# Editing a minibinder against a clostridial metal-dependent regulator

The target is a metal-dependent transcriptional regulator from Clostridia.

Target sequence: MMTASQEDYLKSIYILILHKNEARVTDIADYLQVSKASVNRALKSLKELGLVDYETYGEIKLTEKGKEEATNIIKKHNVLKAFLIQILNVNNETAEEEAKKMKHAISEDTVNKFSDYIKSIIKVDELKCNYSPENERCQNCIKLKKKK

Starting binder: MKVLLKKDDGMIYFKATLDGIDFVFILRLIDKEKNIWRFGLFIKEPKLFWFFAAEGKSKEEAVEKVRKKYAEEAERKFKKYEKELEEMFEAVLN

All structures here are computer models, and all effects on binding are predicted from them rather than measured.

## The binder's first helix and central strands

Design 1 makes the edit K77L in the binder's first helix, where Lys77 has no consistent target contact. Predicted affinity improves. Leu77 grazes target Leu18, plausibly a better neighbor for a hydrocarbon than for a charge, although contacts with target Gln86, Ile122 and Val124 are lost elsewhere. This becomes the parent sequence, the best so far and the basis for further edits.

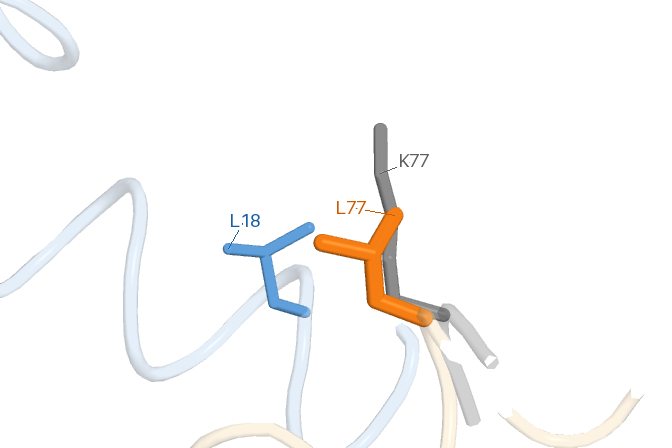
K77L beside target Leu18, with the old side chain gray, the new one orange and the target's residues blue. The close-ups each come from a single predicted structure, whose polar contacts are dashed; only those that persist from model to model count as bonds in the text.

Design 2 combines F51N, E73A and E84D. Phe51, on the binder's fifth strand, nestles among target Asn78, Lys81, Ala82, Ile85 and Gln86. From the binder's helices, Glu73 rests on target Ile15 and Glu84 brushes target Lys145. The expectation is much weaker binding. No reliable bound arrangement emerges, perhaps because small, polar asparagine cannot replace the ring's broad packing.

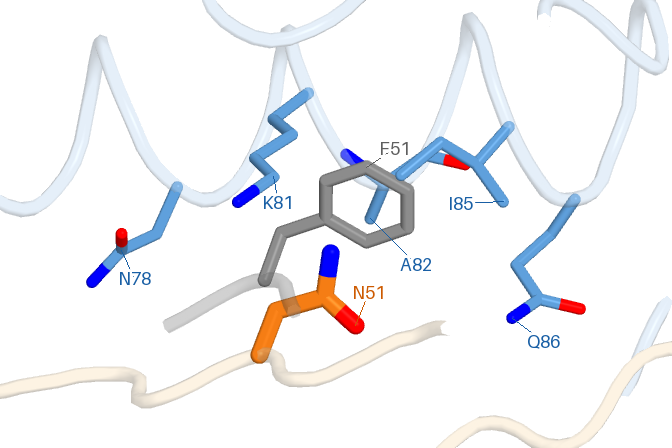
F51N with target Asn78, Lys81, Ala82, Ile85 and Gln86.

Design 3 revisits two of those positions with F51K and E84M, adding F14L and K47S. Binder Phe14 lies against target Ile142, while binder Lys47 skims target Thr71. The modelled interaction loses much of its strength against the parent sequence. Placement is uncertain, and burying a charge at position 51 is one possible cause.

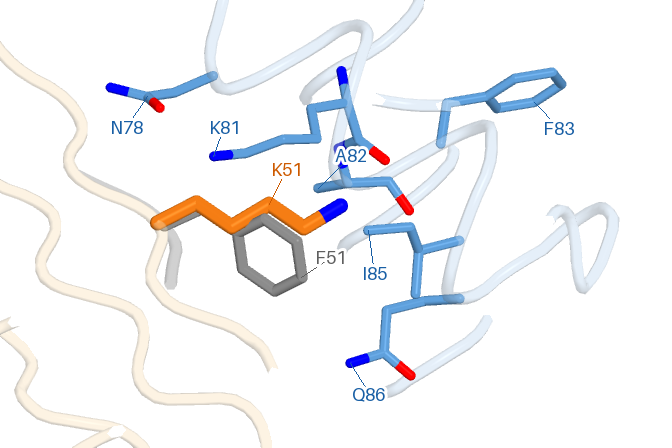
F51K laid onto the parent's pose, near target Ala82, Phe83 and Ile85.

Design 4 pairs A53Y with E72K. Binder Ala53 touches target Ile85 and hydrogen-bonds through its backbone to target Asn92, while binder Glu72 makes a backbone bond to target His19. The computed verdict is strongly destabilizing for binding. There is no trustworthy complex to inspect, but tyrosine may be too large for alanine's space.

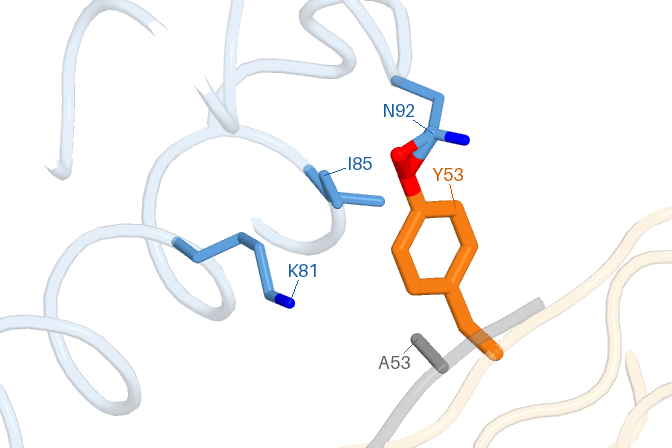
A53Y with target Lys81, Ile85 and Asn92.

Design 5 carries M1L, G40H, K47R and A71T. Binder Met1 leans on target Leu144, and the binder's Gly40, Lys47 and Ala71 lightly touch target Gln86, Thr71 and His19, respectively. The calculations strongly disfavor complex formation. The binder finds no clear seat, possibly because histidine crowds the fourth strand's face, though no edit is isolated.

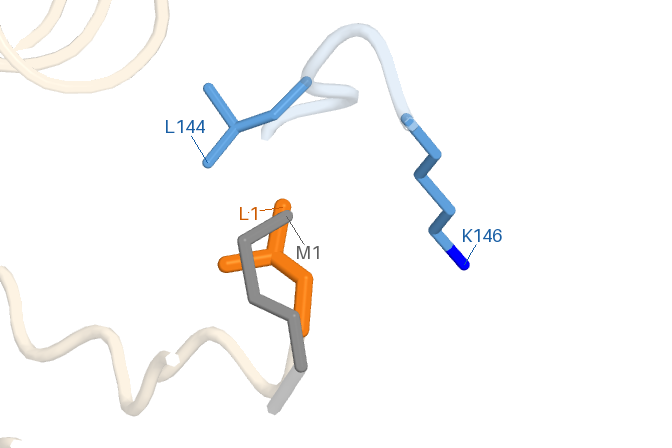
M1L laid onto the parent's pose, with target Leu144 and Lys146.

Design 6 tries F51Y and R76I, changing the binder's Phe51 ring and a first-helix arginine that contacts target Leu18, His19 and Asn21. This binder is predicted to grip about as firmly as the parent sequence, which stays in place. Tyr51 keeps the ring's packing and adds a hydrogen bond to target Gln86, while Ile76 retains only target His19. Both edits may be tolerated, or a gain may offset a loss.

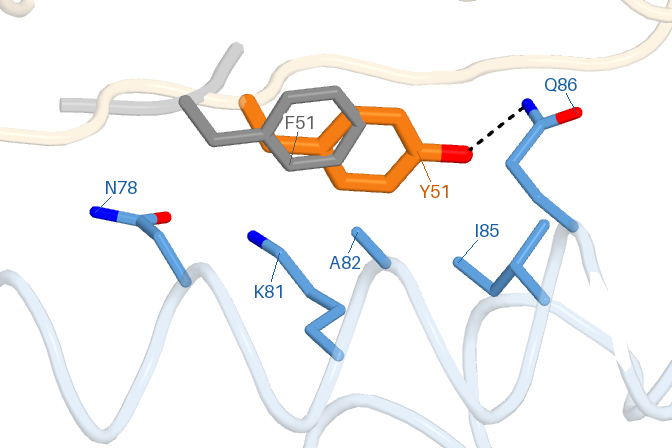
F51Y with target Asn78, Lys81, Ala82, Ile85 and Gln86.

Design 7 brings K2T, R38P, K44R and E72D. On the binder's fourth strand, Arg38 hydrogen-bonds to target Asn89 and the backbone of target Ile85, and Lys44 sits near target Lys119. Binder Lys2 forms a salt bridge with target Glu126, and binder Glu72 meets target His19. Predicted affinity falls sharply. The model offers no dependable docking, and proline is a reasonable suspect, since it removes arginine's bonds and tends to disrupt strands.

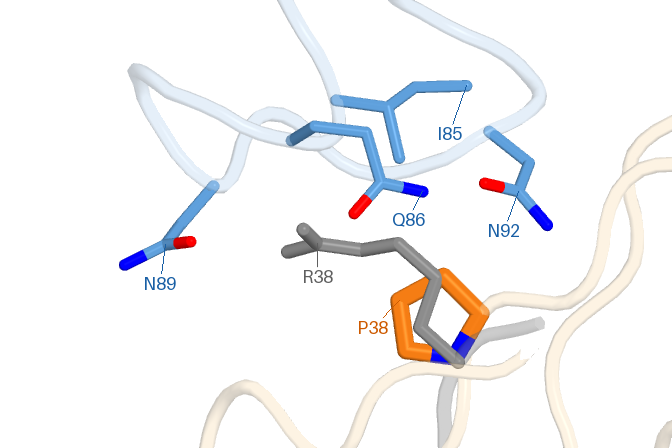
R38P with target Ile85, Gln86, Asn89 and Asn92.

Design 8 makes G40S and N94Q. Binder Gly40 only brushes target Gln86, and the binder's terminal Asn94 has no lasting partner. The expectation is stronger binding. Ser40 now hydrogen-bonds to target Gln86 while Gln94 stays unengaged, so the small hydroxyl is the likelier contributor. Both edits join the parent sequence.

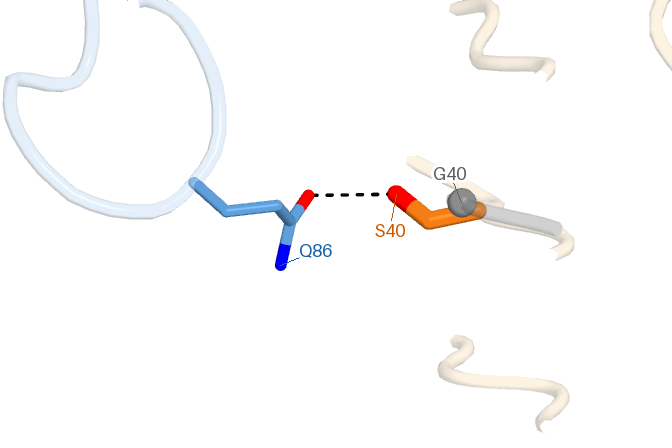
G40S with target Gln86.

Design 9 combines L4I, F51L and R76M. Binder Leu4 touches target Cys129, binder Phe51 covers the target helix around Ala82, and binder Arg76 hydrogen-bonds to target Leu18 and Asn21. The modelled interaction is far weaker than the parent's. Its geometry is unresolved, but a poor result with leucine hints that position 51 needs a flat ring as well as hydrophobicity.

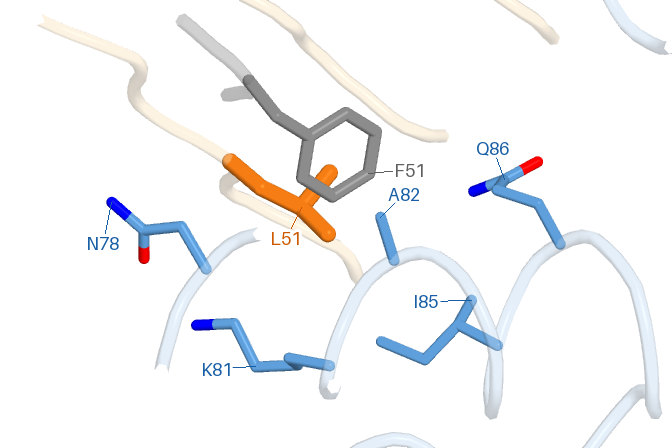
F51L with target Asn78, Lys81, Ala82, Ile85 and Gln86.

Design 10 introduces L4Q, R38I and A53F. Binder Leu4 adjoins target Cys129, while the binder's Arg38 and Ala53 both press on target Ile85. The predicted verdict is heavily destabilizing. No convincing complex forms, which could reflect arginine's lost hydrogen bonds, excess bulk at position 53, or both.

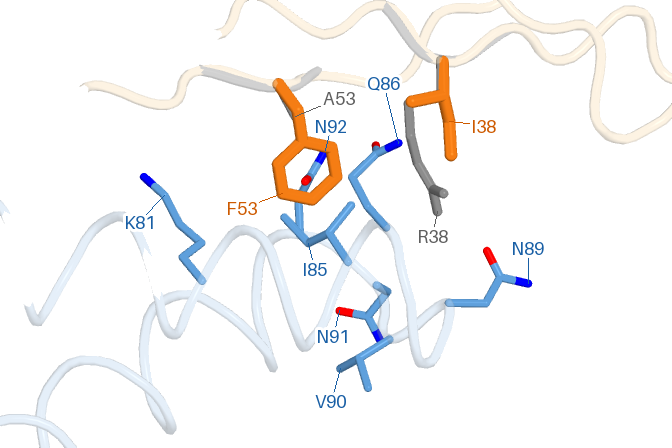
R38I and A53F laid onto the parent's pose, near target Ile85, Asn89 and Asn92.

Design 11 edits the same leucine and arginine with L4V and R38F, leaving binder Ala53 alone. The calculations come out firmly against complex formation. The binding mode is unclear, but phenylalanine cannot reproduce arginine's hydrogen bonds, a likelier problem than the modest trim at position 4.

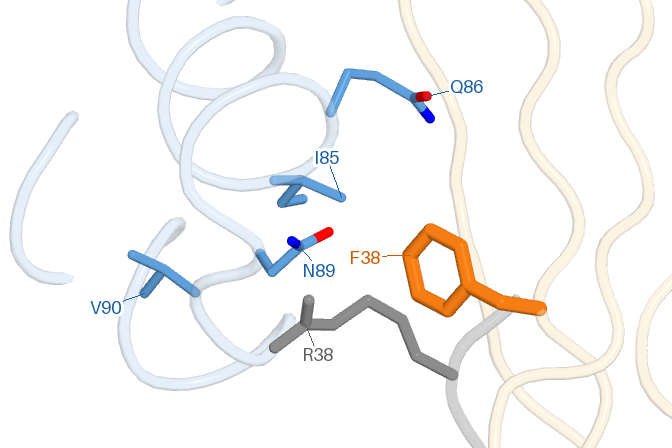
R38F with target Ile85, Gln86, Asn89 and Val90.

## Around the target's Leu18 and His19

Design 12 pairs E55T with E72D. Binder Glu55 grazes target Asn92, and binder Glu72 bonds through its backbone to target His19. The predicted grip is about as firm as before. The pose shifts but both contacts survive, consistent with a backbone bond needing no particular side chain. Neither edit is kept.

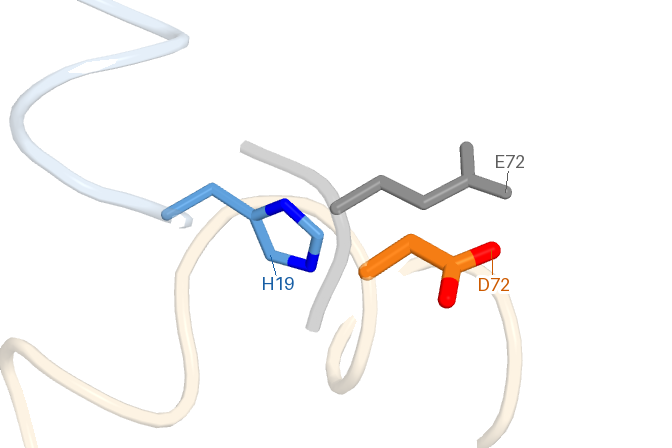
E72D with target His19.

Design 13 makes only W50Y, replacing a fifth-strand tryptophan that rests on target Ile15. Predicted affinity is essentially unaltered. Tyr50 lightly touches target Leu18 and Asn78 instead, suggesting that either aromatic serves here. The parent sequence keeps tryptophan.

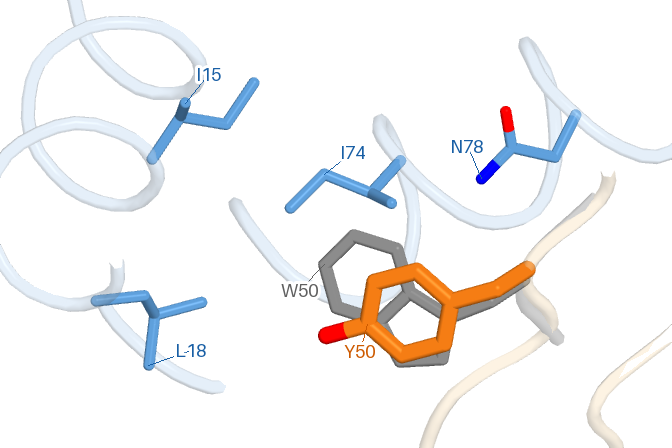
W50Y with target Ile15, Leu18, Ile74 and Asn78.

## The binder's early strands and the target's C-terminal region

Design 14 carries L4I, V24I, E55L and E72K. The binder's Leu4, Glu55 and Glu72 meet target Cys129, Asn92 and His19, respectively, while its Val24 has no regular contact. The expectation is that binding strengthens. Ile4 and Leu55 just reach target Val124 and Asn92, and the other new residues make no steady contact. However, the binder shifts, bonding its Lys6 to the backbone of target Val124 and bringing its Leu48 and Trp50 onto target Leu18 and His19, while its Arg76 and Leu77 lose contacts. These exchanges single out no edit, and all four are carried forward.

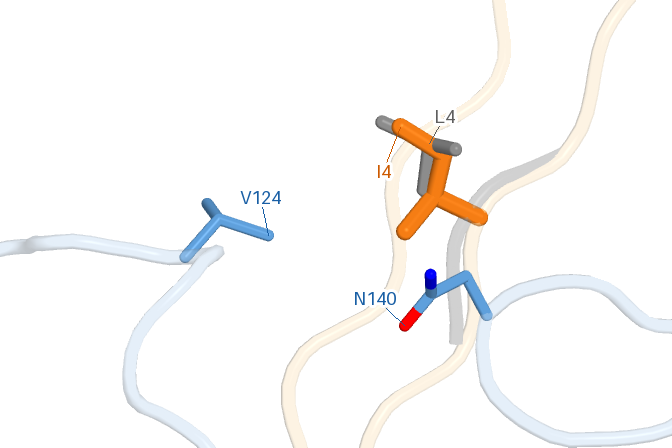
L4I with target Val124 and Asn140, the old binder laid onto the new pose.

Design 15 combines L5Y, K15R and K44I. Binder Leu5 lies on target Ile142, binder Lys15 has no stable partner, and binder Lys44 faces the like charge of target Lys119. The modelled interaction gains greatly over the parent sequence. Ile44 packs against target Lys119, plausibly trading repulsion for nonpolar contact. Arg15 bonds to the backbone of target Val124 and lies along target Lys123, whose like charge may be offset by a new salt bridge from binder Asp22. Tyr5 only skims target Asn135 and Asn140. Binder Tyr13 also gains bonds to the backbone of target Ile122 and Val124 as binder Lys6 lets go. All three edits are kept and share the credit.

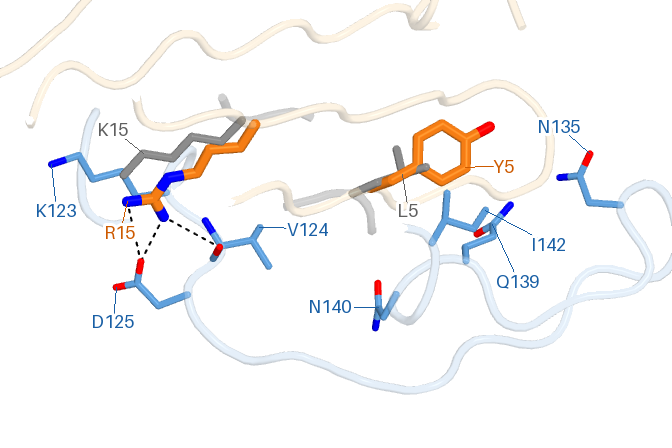
L5Y and K15R with target Lys123, Val124, Asn135, Asn140 and Ile142.

## Back to the central strands and first helix

Design 16 applies L55E, restoring glutamate where binder Leu55 brushes target Asn92. The computed verdict is neutral. Glu55 makes the same glancing contact, so this position seems to matter little. Leucine stays.

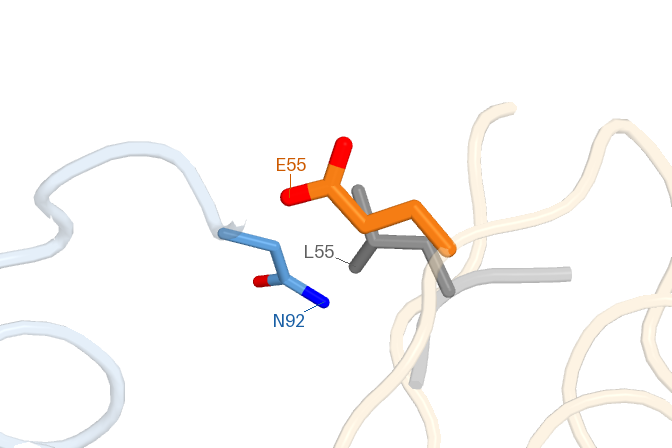
L55E with target Asn92.

Design 17 makes D9E, E73D and L77A. Binder Asp9 sits in a loop without steady contact, while the binder's Glu73 and Leu77 rest on target Ile15 and Leu18. The calculations disfavor complex formation relative to the parent sequence. Both shortened helix residues now scarcely reach their partners, and binder Trp50 loses target Ile15, suggesting that this patch needs longer side chains.

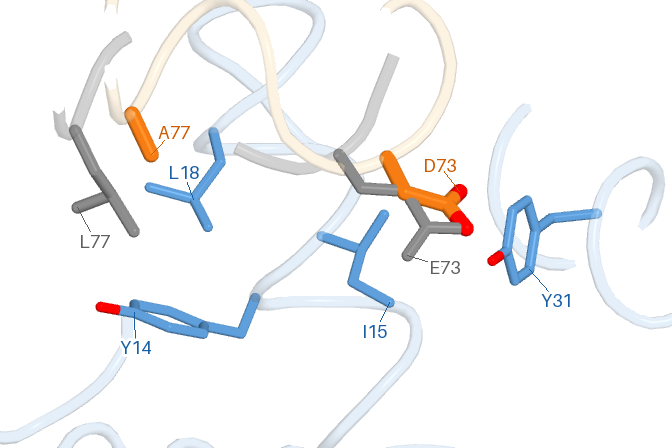
E73D and L77A with target Tyr14, Ile15, Leu18 and Tyr31.

Design 18 tries R38F, F42P and R76V. Binder Arg38 bonds to target Ile85 and Asn89, binder Phe42 spans target Ala82, Gln86 and Ile122, and binder Arg76 bonds to target Leu18 and Asn21. The predicted grip is far looser. The binder cannot be placed reliably, probably reflecting some mix of lost hydrogen bonds and a proline within a strand.

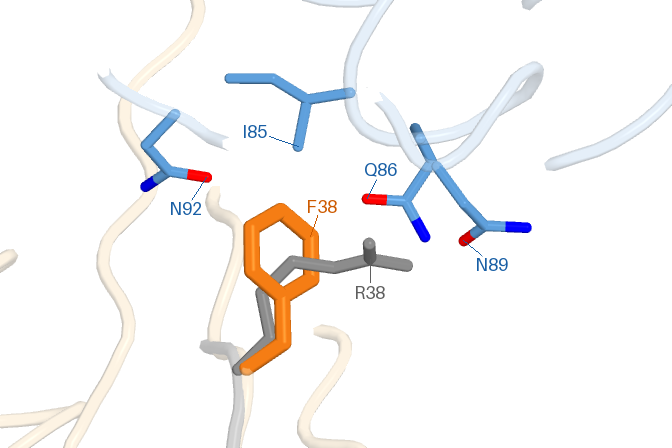
R38F laid onto the parent's pose, with target Ile85, Gln86, Asn89 and Asn92.

## The whole interface

Design 15 is the best overall, with a confidently modelled interface and far better predicted binding than the start. It carries L4I, L5Y, K15R, V24I, G40S, K44I, E55L, E72K, K77L and N94Q.

Final binder: MKVIYKKDDGMIYFRATLDGIDFIFILRLIDKEKNIWRFSLFIIEPKLFWFFAALGKSKEEAVEKVRKKYAKEAERLFKKYEKELEEMFEAVLQ

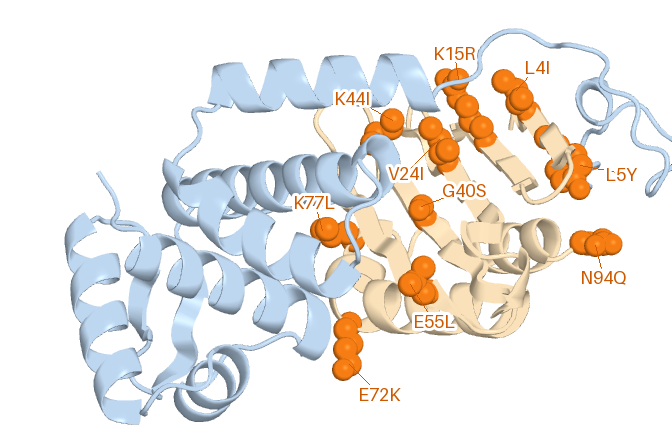
The final complex, with the target pale blue, the binder pale orange and side chains that differ from the start as orange spheres.

Against the target helix around Ala82 and Ile85, the predictions favor a binder with phenylalanine or tyrosine at 51, arginine at 38, a small hydrogen-bonding serine at 40 and alanine at 53, supported by its Phe42 and Phe49. Near target Ile15 and Leu18, they favor an aromatic at binder position 50, leucine at 77 and enough reach at 73. Along target Lys119 to Val124, they favor a nonpolar residue at binder position 44, together with hydrogen bonds from the binder's Tyr13 and Arg15 to the target backbone.

Binder positions 55 and 72 appear permissive. The predictions argue against nonaromatic residues at 51, hydrophobic replacements at 38, bulky rings at 40 or 53, and proline in the fourth strand, though each of these warnings is inferred from designs with several edits.